Student: The site centres on a phenylalanine in a loop of the target, a putative cell division FtsK/SpoIIIE protein from Lactococcus. The binder is a nanobody, numbered sequentially along its chain.

Target: MKKYNYTPIPLYHNVQWNLTSESCHILLLSPTGGGKSYLTAYLLAMAVKRGHTVYFVDAKNSDFGAIVKKAGIKVASTPEEIIDLLKFMVNKMESTYSEHYENRTIDFGANFSSLNLPAHILIFDEVLAGLHAGDKKQKQEMENLLKQIALKGRMAGFIICLTSQYLLSTDLPQSINSQCQTRIVLGSEVSEELFHIATRHYKKDLGTAYKGGVGRGYAVNPQTGLTYFESPKMVLKGYDYTGLLKKLKGDKHD

Starting binder: EVQLVESGGGLVQTGDSLRLSCAASGSVSSSAQMAWFRQAPGKQRELVARVIGVDITGYADFAKVRFTISRDTAKQTVYLQMSSLRPEDTAVYYCAVNLDGVNYWGQGTQVTVSS

Modelled complex:
């Protein structure tokens, strides 16, 4: 028996990560020290707990990426590895559509949840570092593959979570950027420009003083609009996160 | 809320071609499934073609050779190019989209193919 949990993943109050909705893709922006790594760890752990498959891009060869890899999660770091991972995901997405949708035996509107399939979630940590890790041809190939997942992935359960410390309006193709409808900005040192790129709002739209800090900031999605946000509590330093992930993967087996 | 408006139907002769268009109002993700259905008088509505994204397509057997579904996400529009039309293709053609598990339907456009 396959046990996948499709209920929305709680983030903060009414802000949820709903893997089956059009807001399933995440853009997370957080300057250094803003708490990006803790939220990333929470998202990854909750996806695993729910039985979904997670893929991790670790372009900077971080300690966190090594911890995730030890848990048996596929991790890509070099430009070649990132492209291979993205190709693998696109091929698997296309196979899902060929097997389940082009057959025409499926009800109109069926998605990966109604087909009892797991989500396939890409957490692309430091997306700008990854995109610029290789030459221009490799960058274009990564962008084209990400675009396919962003534009076609939702019904088959292929989801992207992109993180970065900063982003200019030209750094990410609009075809990818526009698909990330769950948008989060964390940190105390968030410029007006970064706030606008992240949320598509201005700080004056808050109606109060900016309240960002470590693990705190703002979120936007279609259900909540612009709202204050606090990251779920997550302990990483000194914690056996690899052991947690292995336990979460094992707890769903019979 | 999404509204769908079909156009391009009409009266044509056997062997003719038609292109149906369906424009969506409101926000429709490129990842949403869009489709054309048809319903002849006294018959149940049946799938003609579906598209996810821009290039994941599926067709009913009667449509595989003669019809092509396509989508322009920038215009939020889906098309059905119909060729070699036959009297049995006479029906009301409906555009549909599935958003977050909810199906939305247009009002339909009549296609009538005379002998």
């Amino acid at each position: 028996m396959k046990k996948y949990n499709y209920t929305p993943i709680p983030l903060y109050h009414n802000v949820q990560w709903n893997l089956t909705s059009e807001s399933c893709h995440i853009l997370l922006l957080s300057p250094t020290g803003g708490g990006k790594s803790y939220l990333t760890a929470y998202l990854l752990a909750m996806a695993v707990k729910r039985g979904h498959t997670v893929y991790f891009v670790d372009a900077k060869n971080s300690d966190f990426g090594a911890i995730v890899k030890k848990a048996g999660i596929k991790v890509a770091s070099t430009p070649e590895e990132i492209i291979d991972l993205l190709k693998f995901m696109v091929n698997k997405m296309e196979s899902t559509y060929s097997e389940h949708y082009e057959n025409r035996t499926i009800d109109f509107g069926a998605n990966f949840s109604s087909l009892n399939l797991p989500a396939h979630i890409l957490i692309f940590d430091e997306v700008l570092a990854g995109l610029h890790a290789g030459d221009k041809k490799q960058k274009q190939e990564m962008e084209n593959l990400l675009k396919q997942i962003a534009l076609k992935g939702r019904m088959a359960g292929f989801i992207i979570c992109l993180t970065s410390q900063y982003l200019l309006s030209t750094d990410l193709p609009q075809s990818i950027n526009s698909q990330c409808q769950t948008r989060i900005v964390l940190g105390s040192e968030v410029s007006e420009e970064l706030f606008h790129i992240a949320t598509r709002h201005y700080k004056k739209d808050l109606g109060t003083a900016y309240k960002g800090g470590v693990g705190r900031g703002y979120a936007v999605n279609p259900q909540t609009g612009l709202t204050y946000f606090e990251s779920p509590k997550m302990v990483l330093k000194g914690y056996d996160y690899t052991g947690l992930l292995k336990k979460l993967k094992g707890d769903k087996h019979d | 809320e999404v509204q769908l408006v079909e156009s391009g139907g009409g009266l044509v002769q056997t062997g003719d071609s038609l292109r149906l268009s369906c424009a969506a109002s409101g926000s429709v993700s490129s990842s949403a499934q869009m489709a054309w259905f048809r319903q002849a008088p006294g018959k149940q509505r049946e799938l003609v073609a579906r598209v996810i994204g821009v290039d994941i397509t599926g067709y009913a057997d009667f449509a595989k050779v003669r019809f092509t579904i396509s989508r322009d996400t920038a215009k939020q529009t889906v098309y059905l190019q119909m060729s070699s039309l036959r009297p049995e293709d006479t029906a009301v053609y409906y555009c549909a989209v599935n958003l977050d598990g909810v199906n939305y339907w247009g009002q339909g456009t009549q296609v009538t193919v005379s002998s």

Tutor: That residue is the target's Phe108. All structures and effects here are computed, not measured by experiment.

Student: If tyrosine 59 to lysine went into the binder, would the complex be more or less stable?

Tutor: About equally stable, by prediction. Neither side chain at this CDR2 position holds a lasting target contact. The starting binder remains the template, the best design so far.

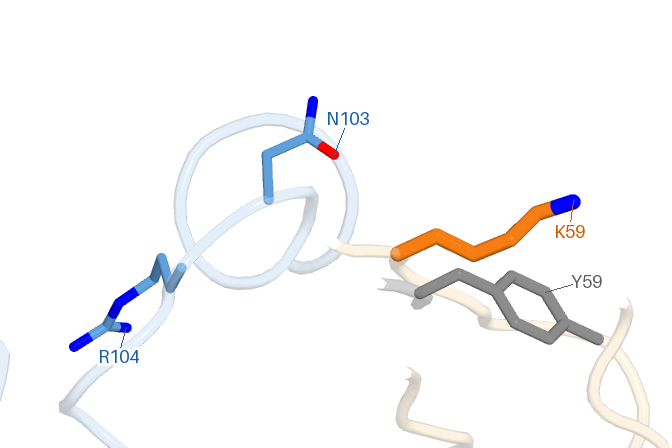
Tyrosine 59 to lysine near the target's Asn103 and Arg104, with the old side chain gray, the new orange and target residues blue. Dashes in these pictures mark polar contacts in a single prediction; the text goes by what most predictions agree on, which may be fewer bonds.

Student: Would glutamine 33 to methionine with glycine 53 to leucine make binding worse or better?

Tutor: Better, as modelled, and this becomes the template. In CDR1, Met33 keeps glutamine's contact with the target's Phe108 and adds Met155. In CDR2, Leu53 rests against the target's Tyr97 and Lys152, where glycine only grazed the helix. Added nonpolar contact plausibly outweighs losses such as binder Asp55's salt bridge to Lys152.

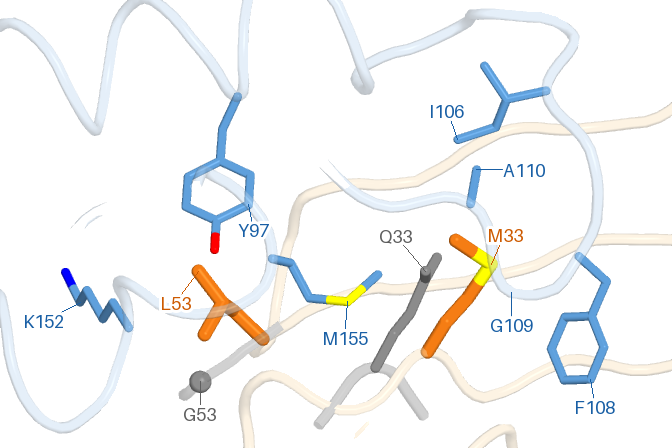
Glutamine 33 to methionine and glycine 53 to leucine, with the target's Tyr97, Phe108, Lys152 and Met155.

Student: Weaker or stronger: leucine 53 to valine with isoleucine 56 to leucine?

Tutor: Much weaker, by prediction. Val53 keeps leucine's partners, but Leu56 retains only the target's Tyr97, losing Tyr101 and Glu102. Side-chain shape in CDR2 may matter, though either substitution could be responsible.

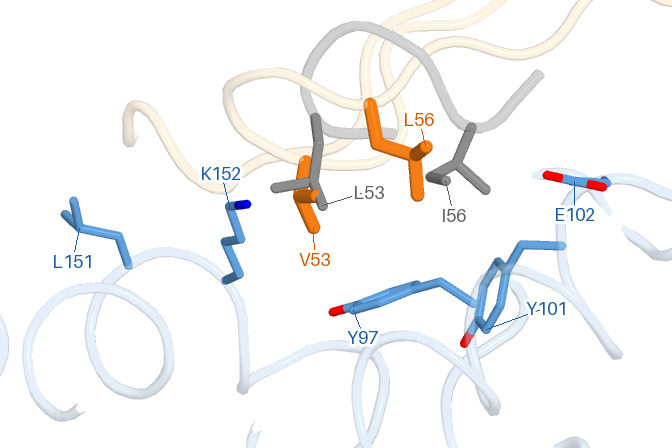
Leucine 53 to valine and isoleucine 56 to leucine, with the target's Tyr97, Tyr101, Glu102 and Lys152.

Student: What do alanine 35 to glycine and aspartate 55 to tyrosine do to stability?

Tutor: The modelled complex is more stable, and both carry forward. Aspartate only brushed the target's Glu102, whereas Tyr55 lies against its Glu94 and hydrogen bonds to it, as a neutral hydroxyl can. Gly35 eases off the target's Phe108, which binder Arg50 now touches, and binder Asp100 gains a salt bridge to the target's Arg154. The credit cannot be divided.

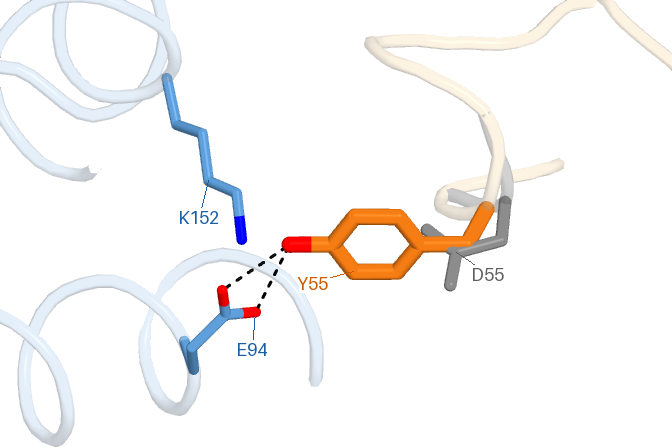
Aspartate 55 to tyrosine, with the target's Glu94 and Lys152.

Student: Is binding worse or better with methionine 33 to serine and threonine 57 to glutamate?

Tutor: Far worse, with no reliable pose predicted. Met33 covered the target's Phe108, Gly109 and Met155, while Thr57 hydrogen bonded to its Glu102 and Asn103. Serine may be too small, or glutamate repelled by Glu102.

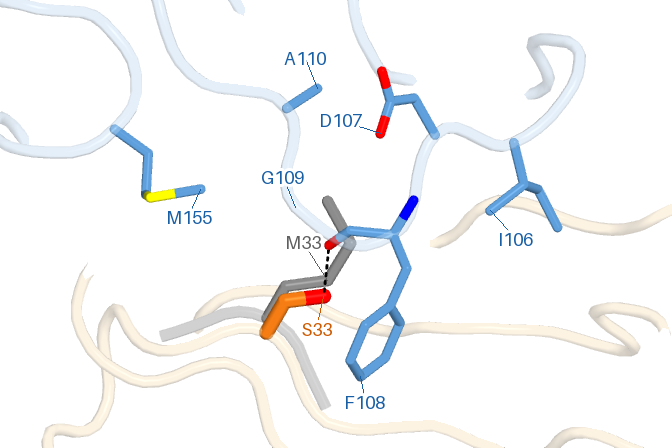
Methionine 33 to serine, with the target's Phe108, Gly109 and Met155.

Student: Weaker or stronger: serine 31 to glycine with asparagine 103 to methionine?

Tutor: Predicted to be much weaker. Position 31 in CDR1 loses faint contact with the target's Leu151 and Lys152, and the binder's Met103 meets Phe108 as asparagine did. Such small changes hardly explain the drop.

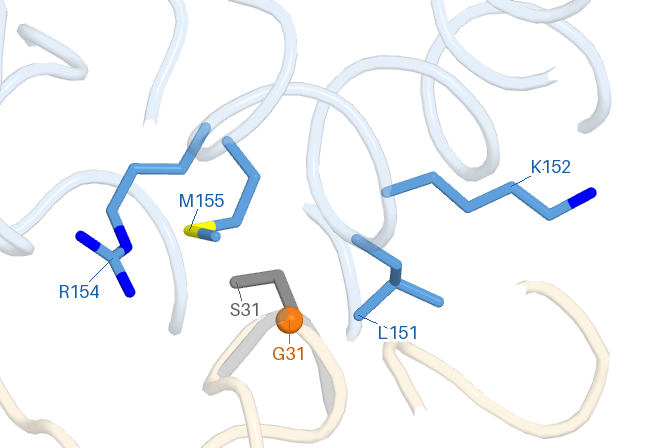
Serine 31 to glycine, with the target's Leu151, Lys152, Arg154 and Met155.

Student: And stability with serine 31 to threonine and isoleucine 56 to valine?

Tutor: Higher, as computed, giving a new template. Where serine skimmed the surface, Thr31 sits against the target's Lys152 and Arg154 and hydrogen bonds to the latter, perhaps helped by its extra methyl. Val56 still meets the target's Tyr97 and Tyr101, though binder Thr57 loses its bonds to Glu102.

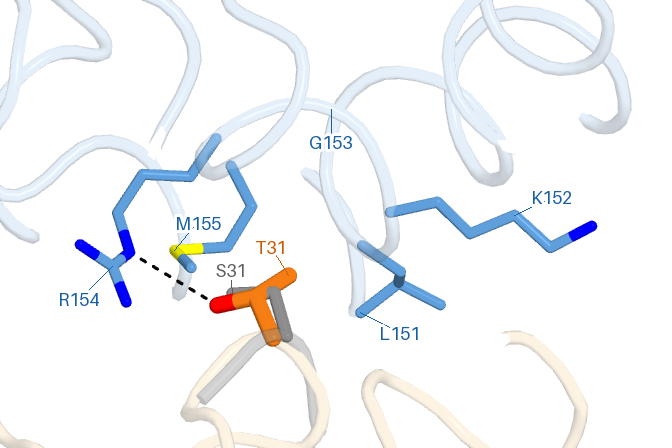
Serine 31 to threonine, with the target's Lys152 and Arg154.

Student: Would asparagine 98 to histidine with leucine 99 to glutamine bind worse or better?

Tutor: Worse, in the prediction. In CDR3, His98 keeps asparagine's contacts with the target's Phe108 and Gly109, and position 99 stays unengaged. Binder Asp100 loses its salt bridge to Arg154, a possible cause.

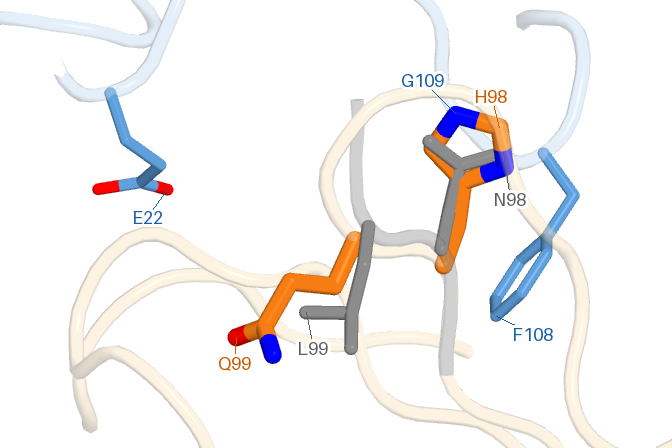
Asparagine 98 to histidine and leucine 99 to glutamine, with the target's Glu22, Phe108 and Gly109.

Student: Weaker or stronger: valine 97 to proline?

Tutor: Far weaker, with no dependable pose computed. Valine only grazed the target's Phe108, so proline, which lacks a backbone amide hydrogen, probably disturbs the base of CDR3.

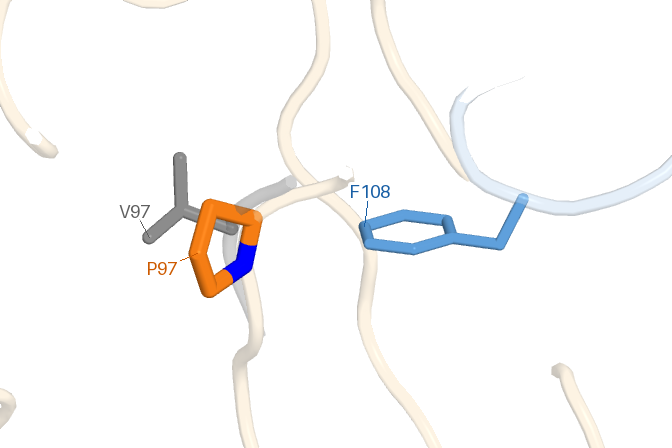
Valine 97 to proline, laid onto the template's pose, with the target's Phe108.

Student: More or less stable with asparagine 98 to histidine and glycine 101 to aspartate?

Tutor: Less stable, as modelled. His98 again touches the target's Phe108 and Gly109, and binder position 101 has no lasting partner either way. Binder Asp100 again loses Arg154, which casts suspicion on histidine without isolating it.

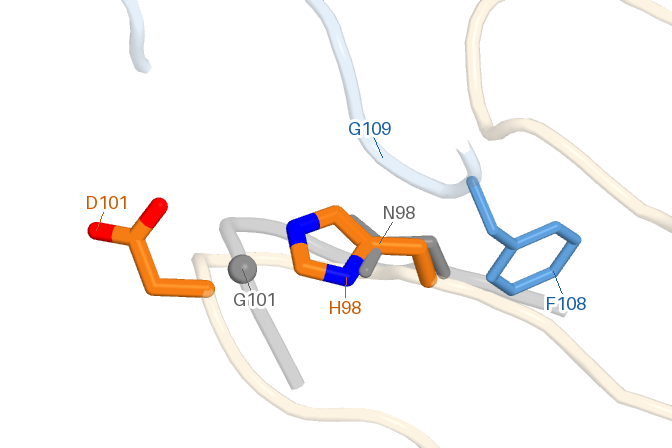
Asparagine 98 to histidine and glycine 101 to aspartate, with the target's Phe108 and Gly109.

Student: Worse or better: tyrosine 55 to valine with valine 97 to proline?

Tutor: Far worse, with no trustworthy pose predicted. Valine cannot make tyrosine's hydrogen bond to the target's Glu94, but proline alone already had this effect, so Val55 cannot be judged.

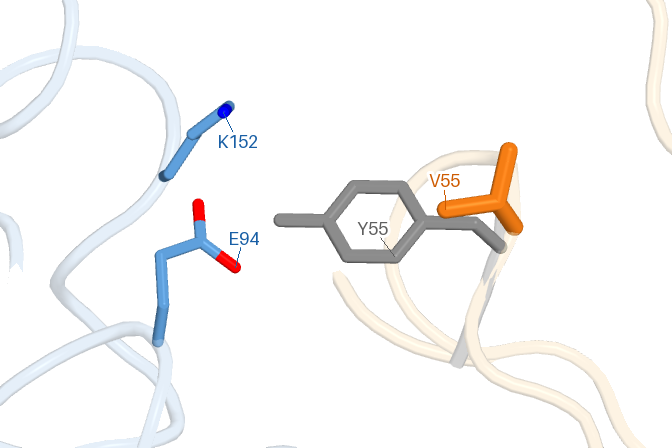
Tyrosine 55 to valine, laid onto the template's pose, with the target's Glu94 and Lys152.

Student: Weaker or stronger: valine 54 to alanine?

Tutor: Stronger, by prediction, and it joins the template. Neither residue at this CDR2 position steadily touches the target, so contacts do not explain the gain.

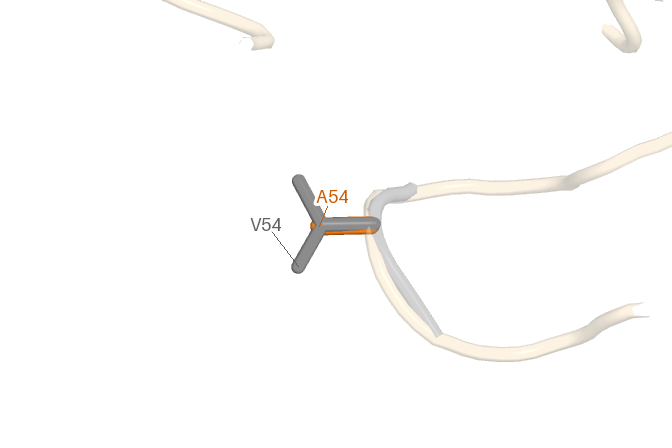
Valine 54 to alanine, with no target residue close enough to draw.

Student: How stable is the complex with methionine 33 to glutamine and valine 56 to isoleucine?

Tutor: Much less stable, as computed. Gln33 keeps the target's Phe108 and Gly109 and adds backbone hydrogen bonds at Gly109 and Ala110, while Ile56 keeps valine's partners. However, binder Arg50 loses its bond to the target's Arg104, and binder Tyr55 its packing against Glu94. The new bonds apparently do not compensate.

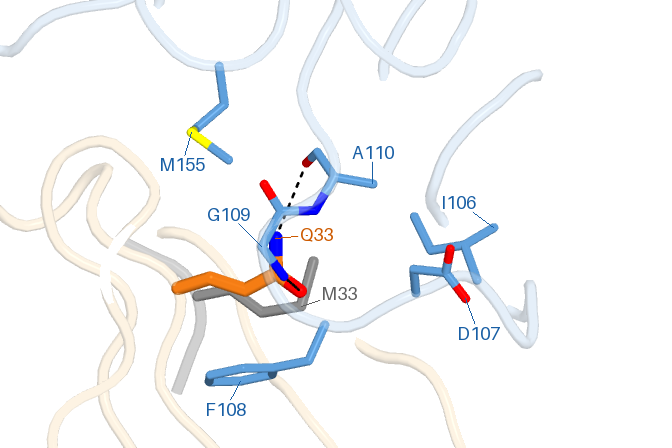
Methionine 33 to glutamine, with the target's Phe108, Gly109 and Ala110.

Student: Would leucine 53 to glutamine with tyrosine 55 to arginine be worse or better?

Tutor: Predicted binding is far worse. Gln53 keeps the target's Tyr97 and Lys152 but is more polar. Arg55, despite its complementary charge, gives up the target's Glu94 and only brushes Glu102. Either change could be costly.

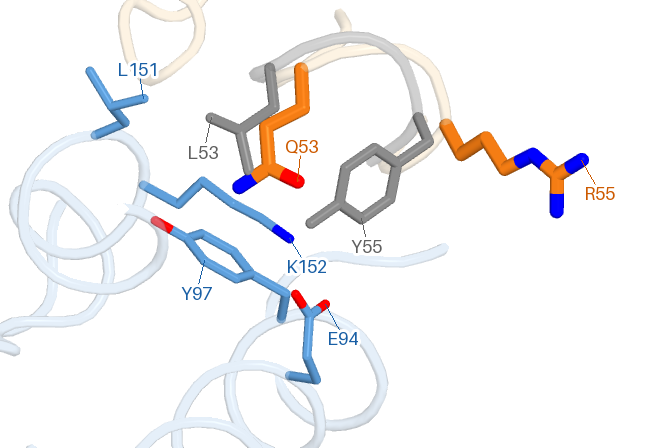
Leucine 53 to glutamine and tyrosine 55 to arginine, with the target's Glu94, Tyr97 and Lys152.

Student: Weaker or stronger: methionine 33 to isoleucine?

Tutor: Weaker, as modelled, although Ile33 keeps the target's Phe108 and Gly109 and adds Met155. The contacts do not explain it; perhaps an unbranched, flexible chain fits more comfortably.

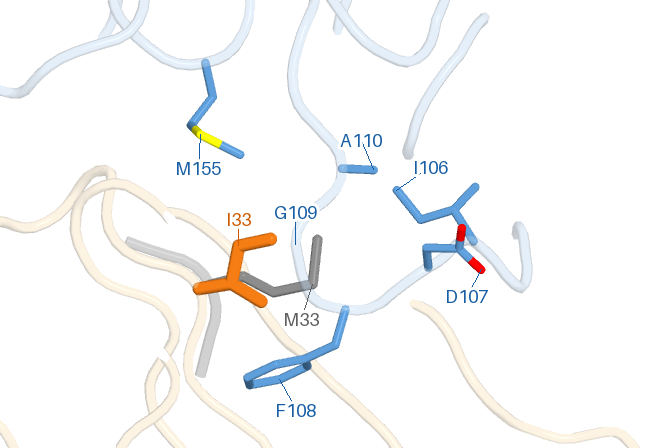
Methionine 33 to isoleucine, with the target's Phe108, Gly109 and Met155.

Student: More or less stable with methionine 33 to leucine and glycine 58 to tyrosine?

Tutor: Much less stable, by prediction. Leu33 keeps the target's Phe108 but loses Gly109. In CDR2, glycine scarcely reached the target's Asn103, whereas Tyr58 lies along Asn103, Arg104 and Thr105, hydrogen bonding to the last. Branching at 33 or bulk at 58 may be the cost.

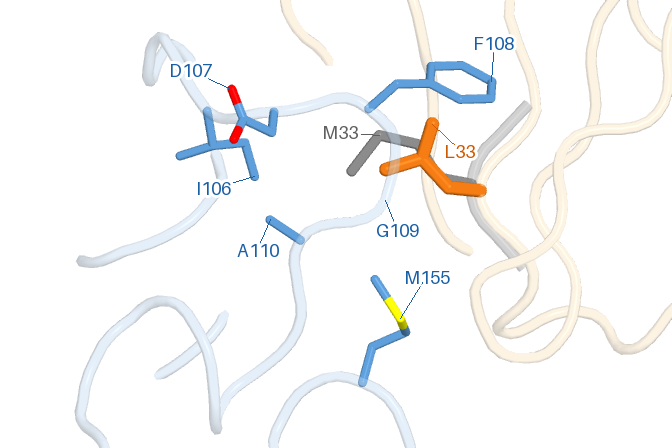
Methionine 33 to leucine, with the target's Phe108 and Gly109.

Student: Worse or better: threonine 31 to aspartate with arginine 50 to tyrosine?

Tutor: Far worse, as computed. Asp31 forms a salt bridge with the target's Arg154 but loses Lys152. In CDR2, Tyr50 preserves arginine's contacts with the target's Ile106 and Phe108 and its bonds to the Tyr101 and Arg104 backbone. Burying aspartate or losing arginine's charge might be to blame.

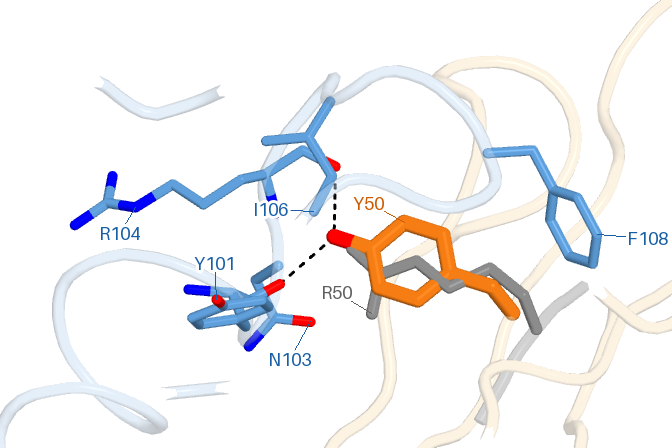
Arginine 50 to tyrosine, with the target's Tyr101, Arg104, Ile106 and Phe108.

Student: Which design is best overall?

Tutor: The template carrying Thr31, Met33, Gly35, Leu53, Ala54, Tyr55 and Val56. It is predicted to bind far better than the start, with a confidently modelled interface.

Final binder: EVQLVESGGGLVQTGDSLRLSCAASGSVSSTAMMGWFRQAPGKQRELVARVILAYVTGYADFAKVRFTISRDTAKQTVYLQMSSLRPEDTAVYYCAVNLDGVNYWGQGTQVTVSS

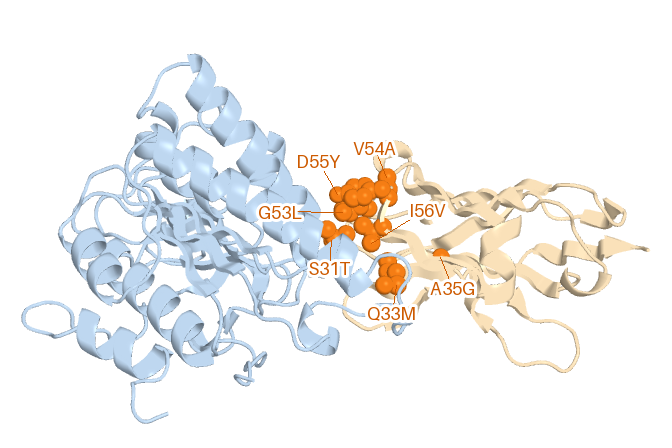
The final complex, with the target pale blue, the binder pale orange and side chains that differ from the start as orange spheres.

Student: What does this target want from a binder?

Tutor: The predictions favor enclosing its Phe108 with the binder's flexible Met33, alongside Phe37, Ala96, Asn98 and Arg50, which also bonds to target backbone. The target's Tyr97, Tyr101 and Met155 suit aliphatic side chains, supplied by binder Ile52, Leu53 and Val56. Its Glu94 pairs with a tyrosine at binder position 55, and its Arg154 with a small hydroxyl-bearing threonine at 31 and an aspartate at 100. Alanine is favored over valine at 54.

In the binder, the predictions argue against proline at 97, isoleucine at 33 and, less certainly, other replacements for Met33 or histidine at 98. They also caution against counting on an extra hydrogen bond or salt bridge, since several designs gain one and still fare worse.